# Antibody Fv designs against a cytochrome c oxidase subunit

The target was an amniote cytochrome c oxidase subunit: MQSVSAAILDTKKRKVPFTAPFDPRFPFTNQTRNCYQNYIDYYRCLKIMKTKGKDMQKCEWYHKVFKSLCPSSWVNQWDEQRKLGTFPGKI

Starting Fv, numbered sequentially along each chain: VH: QVQLVQSGAEVKKPGASVKVSCKAFGYTFTRSWIHWVRQAPGQGLEWVGWIRPKKGKTNYAQKFQGRVTMTRDTSISTAYMELSRLRSDDTAVYYCARDSEVDFGFDIWGQGTMVTVSS VL: DIQMTQSPSSVSASVGDRVTIACRASESIWEHLNWYQQRPGKAPQLLIYAADKLMMGVPSRFSGSGSGTDFTLTINSLQPEDFATYYCQQHLDTAPTFGGGTKLEIK

All structures and binding outcomes here were computed rather than measured.

The first design made light-chain T94N, where the threonine had rested against target K50 and G53. With this replacement, predicted affinity was essentially unchanged, and the starting Fv remained the baseline. The asparagine hydrogen-bonded to the backbone of target K50, a gain perhaps offset by losing the salt bridge between that lysine and heavy-chain D99.

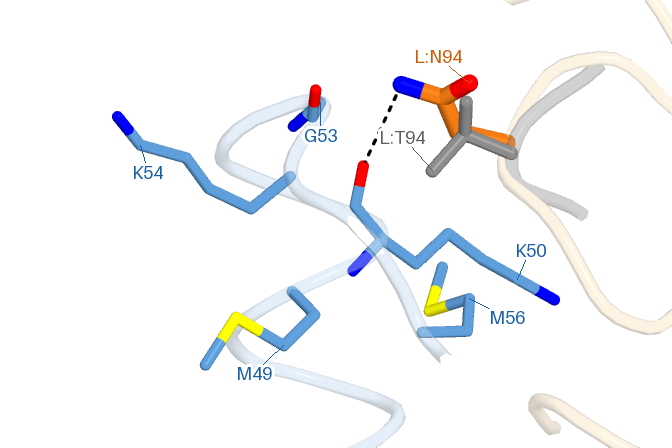
Light-chain T94N is shown near target K50 and G53, with the old side chain gray, the new one orange and target residues blue. These views use one predicted model apiece and draw its polar contacts as dashes; the description keeps to bonds found in a majority of the models.

The next design paired heavy-chain H35Y with light-chain W30K. The histidine had grazed target K50, while the tryptophan lay across target Y42, Q57, E60 and H63. Set against the baseline, its modelled binding was inferior. No reliable pose emerged, though losing the broad aromatic face was a plausible cause.

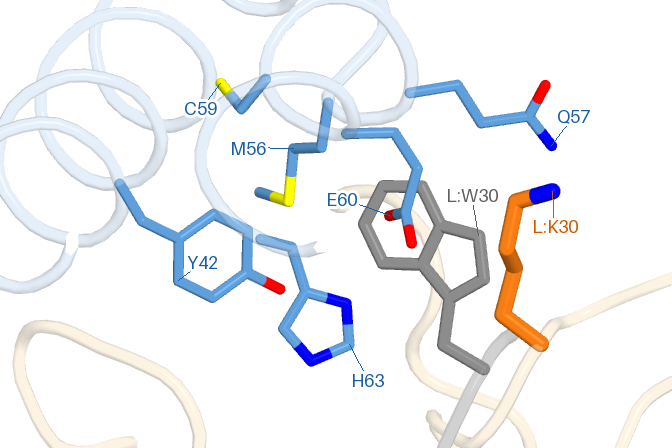
Light-chain W30K is shown with target Y42, Q57, E60 and H63.

Light-chain W30R replaced the same tryptophan, alongside heavy-chain V102T, where the valine's backbone had hydrogen-bonded to target R82. In silico, affinity declined relative to the baseline. The complex could not be placed with confidence; arginine may have covered the tryptophan's patch poorly, but neither replacement was tested alone.

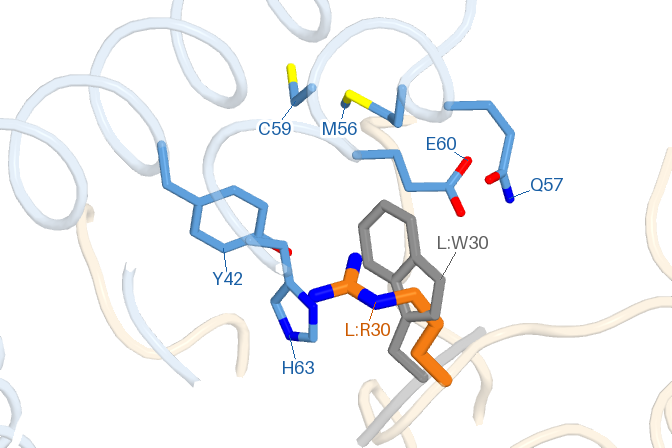
Light-chain W30R is laid onto the baseline pose beside target Y42, Q57, E60 and H63.

Light-chain D93G removed an aspartate that only brushed target M56. Once glycine was in place, predicted affinity was higher, and this design became the baseline. Local contact stayed marginal, but heavy-chain V102 met target K50 and heavy-chain D103 bonded to target Y43 and R82, while heavy-chain E101 lost its salt bridge to target K47. Glycine's flexibility may have let the Fv settle differently.

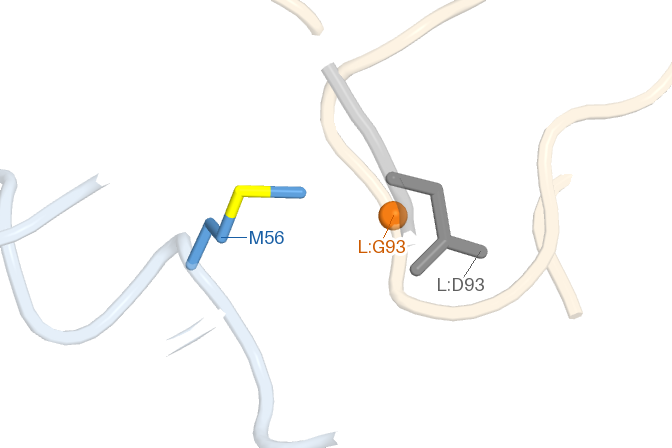
Light-chain D93G is shown beside target M56.

Heavy-chain V102E was then combined with light-chain W30M. The valine had contacted target L46 and K50, and the tryptophan still covered the patch around target Y42. Compared with the baseline, computed binding was far inferior. Without a dependable pose, charge beside a leucine and loss of the aromatic ring were both possible explanations.

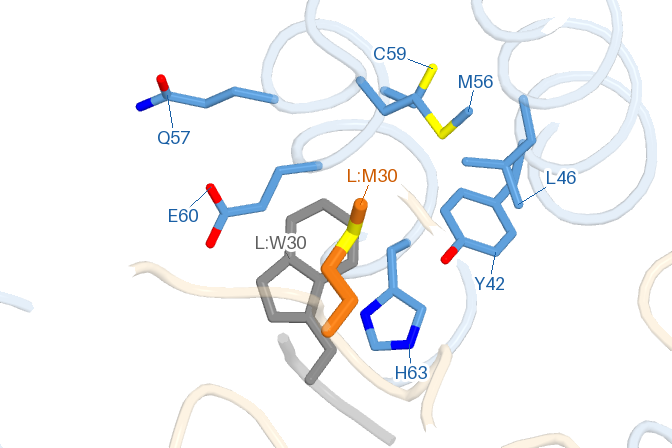
Light-chain W30M is shown with target Y42, Q57, E60 and H63.

Heavy-chain W50S and light-chain Y49Q replaced a tryptophan lying against target K50 and T51 and a framework tyrosine against target K83. In silico, affinity fell far below the baseline. No trustworthy structure resulted, but the smaller polar side chains probably could not supply the rings' packing surface.

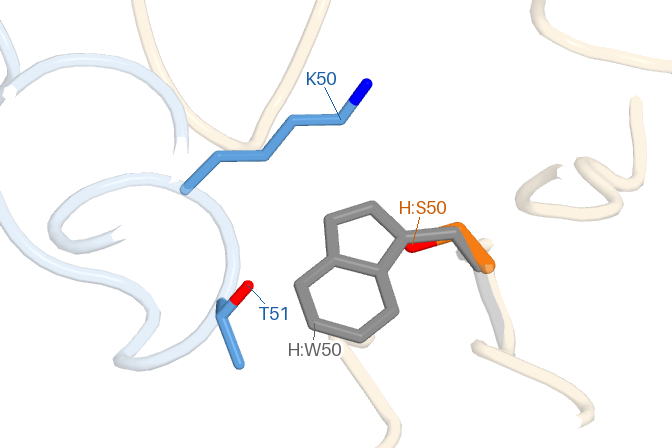
Heavy-chain W50S is laid onto the baseline pose near target K50 and T51.

Heavy-chain W33F came with light-chain M55E. The tryptophan had touched target K47 and K50, and the methionine scarcely reached target K83. With both replacements, expected affinity was higher, and both entered the baseline. The phenylalanine sat against target K50 and T51, the glutamate formed a salt bridge with target K83, and light-chain K53 paired with target D79, although light-chain E31 lost its bridge to target K67. Better charge matching may have helped, but its share could not be separated from the ring change.

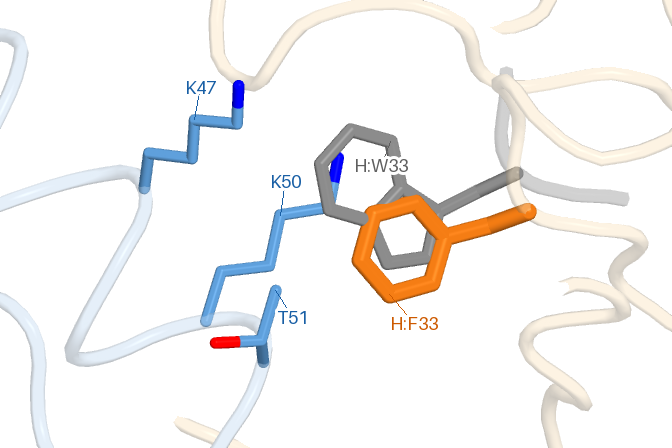
Heavy-chain W33F is shown with target K47, K50 and T51.

Light-chain E31S shortened a glutamate that hydrogen-bonded to target H63. Against the baseline, predicted binding was inferior. Serine made only glancing contact with the histidine and was probably too short to keep the bond.

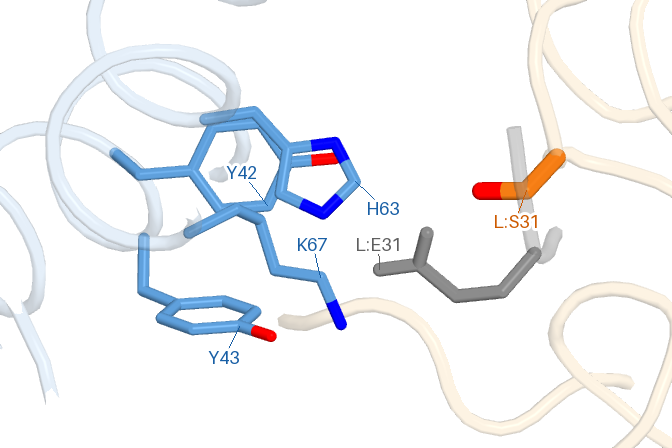
Light-chain E31S is shown near target H63 and K67.

Light-chain H32L and P96W changed a histidine hydrogen-bonded to target Y42 and a proline with no consistent target contact. In silico, affinity improved greatly, and the pair joined the baseline. The leucine packed against target L46 and the tryptophan against target K50, while heavy-chain F104 left target R82 and K83. Added nonpolar contact, including along the lysine's hydrocarbon stem, was a likely reason, though neither replacement could be credited alone.

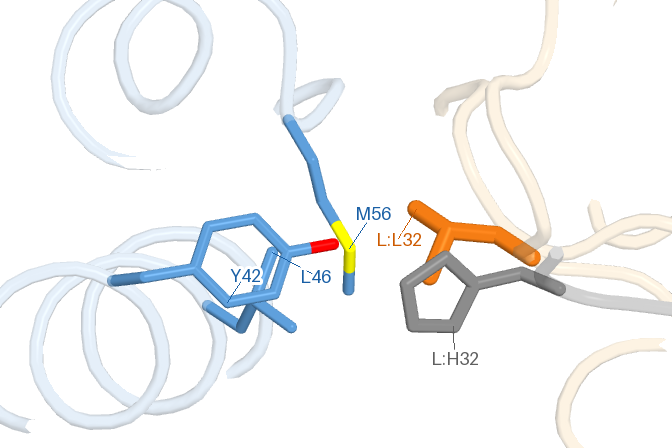
Light-chain H32L is shown with target Y42, L46 and M56.

Heavy-chain R52V accompanied light-chain L92G. The arginine had leaned on target T51; the leucine had touched target Q57 and shared a backbone hydrogen bond with target M56. With these replacements, predicted affinity was lower than the baseline's. Glycine kept the backbone bond and added another to target Q57, but valine made no lasting contact and light-chain W30 lost target Y42 and C59. Reduced packing probably outweighed the new bonding.

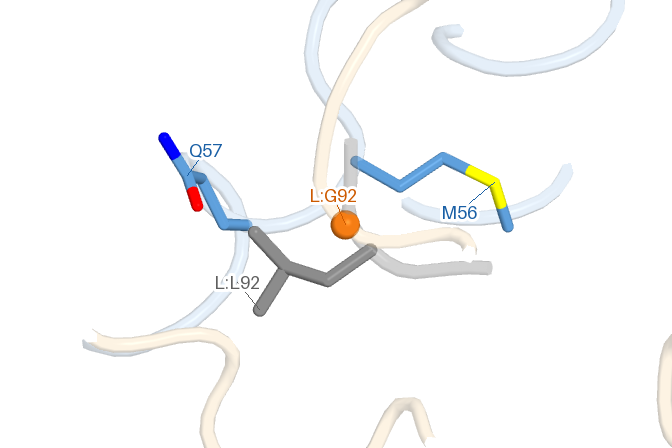
Light-chain L92G is shown beside target M56 and Q57.

Heavy-chain F33I and light-chain E55D altered the ring against target K50 and T51 and the glutamate paired with target K83. Set against the baseline, modelled binding was inferior. Aspartate kept the salt bridge, whereas isoleucine no longer reached target T51. That suggested the lost ring mattered, without excluding a cost from the shorter acid.

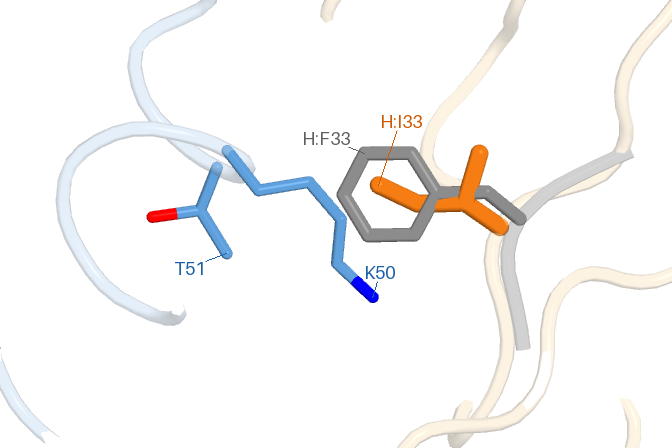
Heavy-chain F33I is shown with target K50 and T51.

Light-chain T94E replaced a threonine that by now hydrogen-bonded to the backbone of target D55. In silico, affinity was on par with the baseline, which was kept. The glutamate lay against target K54 and D55, where extra contact may have balanced repulsion from the aspartate.

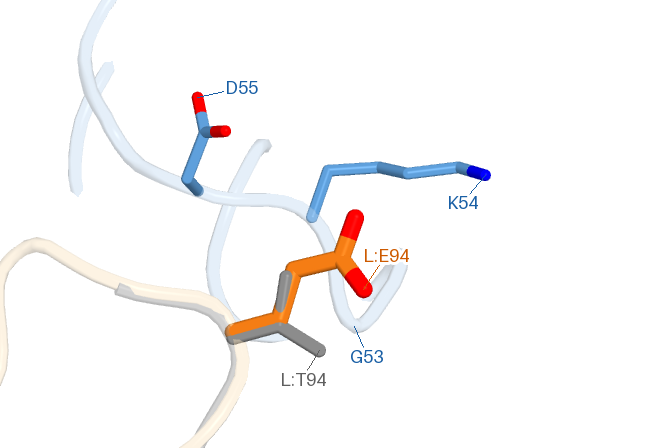
Light-chain T94E is shown near target G53, K54 and D55.

Heavy-chain R52Y and light-chain L92M revisited the arginine on target T51 and the leucine beside target M56 and Q57. With both in place, expected affinity was about the same, and the baseline stood. Tyrosine maintained the contact with target T51, and methionine kept the backbone bond while packing against target M56 and Q57. Side chains of sufficient size seemed able to substitute here.

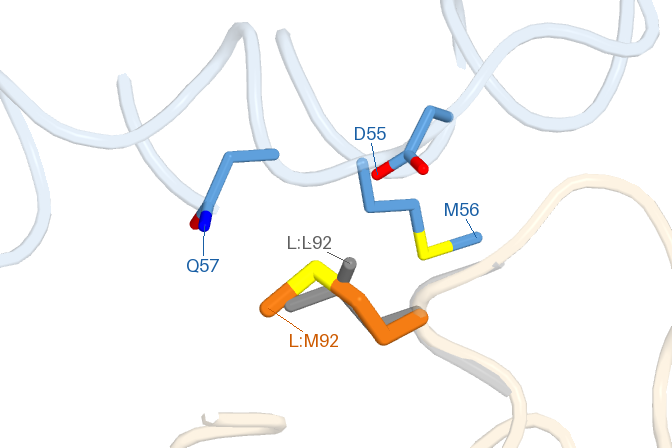
Light-chain L92M is shown with target D55, M56 and Q57.

Light-chain Y49F and G93Y changed the tyrosine on target K83 and the glycine that skimmed target D55. Compared with the baseline, computed binding was inferior. Each new ring packed against its predecessor's partner, but light-chain L32 lost target L46 and light-chain T94 lost its hydrogen bond. A preference for flexible glycine would fit both this design and light-chain D93G, though the missing hydroxyl could also have mattered.

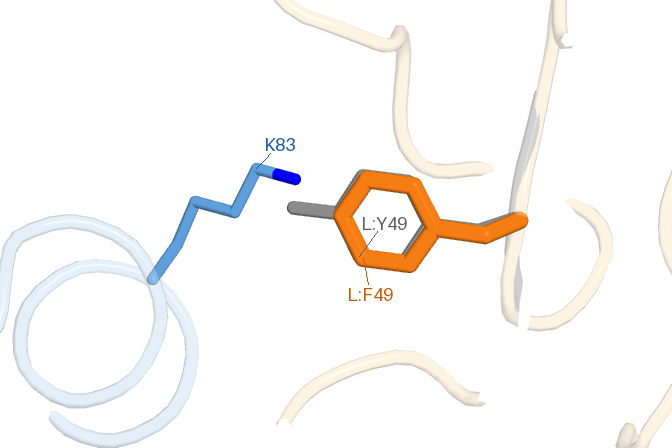
Light-chain Y49F is shown beside target K83.

Light-chain E31M and H91M replaced the glutamate bonded to target H63 and a histidine just within reach of target M56. In silico, affinity declined steeply from the baseline. Light-chain M31 touched target H63 without a hydrogen bond, and light-chain M91 stayed marginal. The missing bond echoed light-chain E31S, but the contacts did not explain so large a drop.

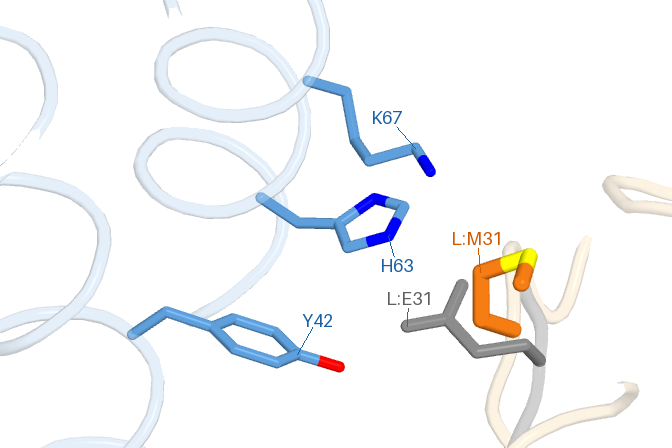
Light-chain E31M is shown with target Y42, H63 and K67.

Heavy-chain F104Y was paired with light-chain T94V. The phenylalanine had rested on target L46 and K50, and the threonine had bonded to the backbone of target D55. With these replacements, predicted affinity was essentially unchanged, and neither was carried forward. Tyrosine kept the packing and hydrogen-bonded to the backbone of target K47, while valine traded the threonine's bond for contact with target K54 and D55. The effects may have cancelled, or each been small.

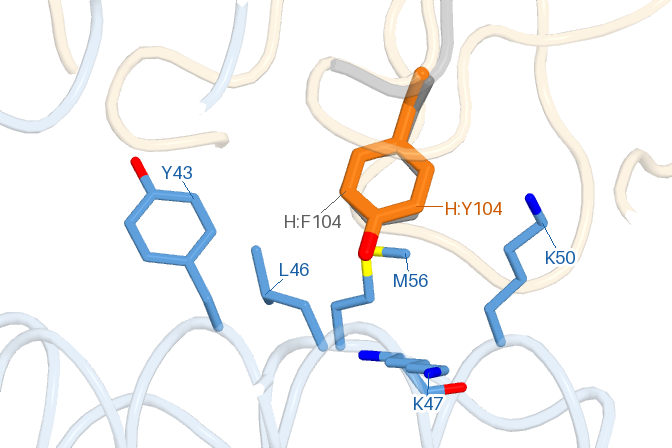
Heavy-chain F104Y is shown with target L46, K47 and K50.

The best design overall carried heavy-chain W33F and light-chain H32L, M55E, D93G and P96W. It had a confidently modelled interface and was predicted to bind far better than the starting Fv.

Its sequence was: VH: QVQLVQSGAEVKKPGASVKVSCKAFGYTFTRSFIHWVRQAPGQGLEWVGWIRPKKGKTNYAQKFQGRVTMTRDTSISTAYMELSRLRSDDTAVYYCARDSEVDFGFDIWGQGTMVTVSS VL: DIQMTQSPSSVSASVGDRVTIACRASESIWELLNWYQQRPGKAPQLLIYAADKLEMGVPSRFSGSGSGTDFTLTINSLQPEDFATYYCQQHLGTAWTFGGGTKLEIK

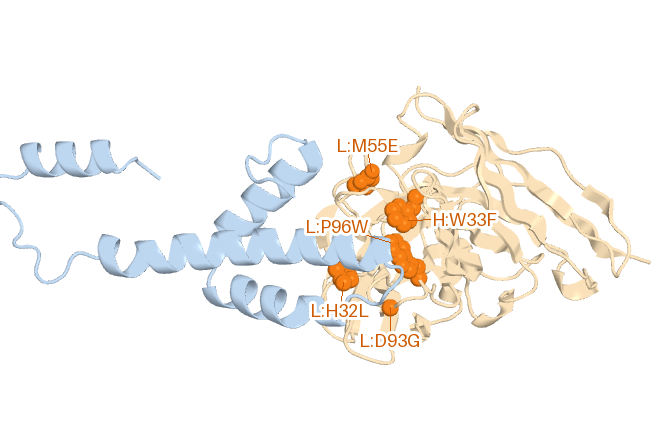
The whole final complex is shown with the target pale blue, the Fv pale orange and side chains differing from the start as orange spheres.

Overall, the predictions favored aromatic and nonpolar side chains over target L46, K50 and T51, supplied by heavy-chain F33 and F104 and light-chain L32 and W96. They also favored tryptophan at light-chain 30 across the patch around target Y42, with glutamate at light-chain 31 hydrogen-bonding to target H63. Complementary charges completed the modelled interface: heavy-chain D99 and E101 faced target K50 and K47, heavy-chain D103 and light-chain E55 faced target K83, and light-chain K53 faced target D79. Beside the target loop holding D55 and M56, glycine was preferred at light-chain 93, while light-chain 94 tolerated varied chemistry.

The predictions argued against giving up the hydrogen bond from light-chain E31. On the evidence of paired replacements only, they also disfavored removing the rings at light-chain 30 and 49 or heavy-chain 33 and 50, shrinking heavy-chain 52 and light-chain 92, and adding bulk at light-chain 93.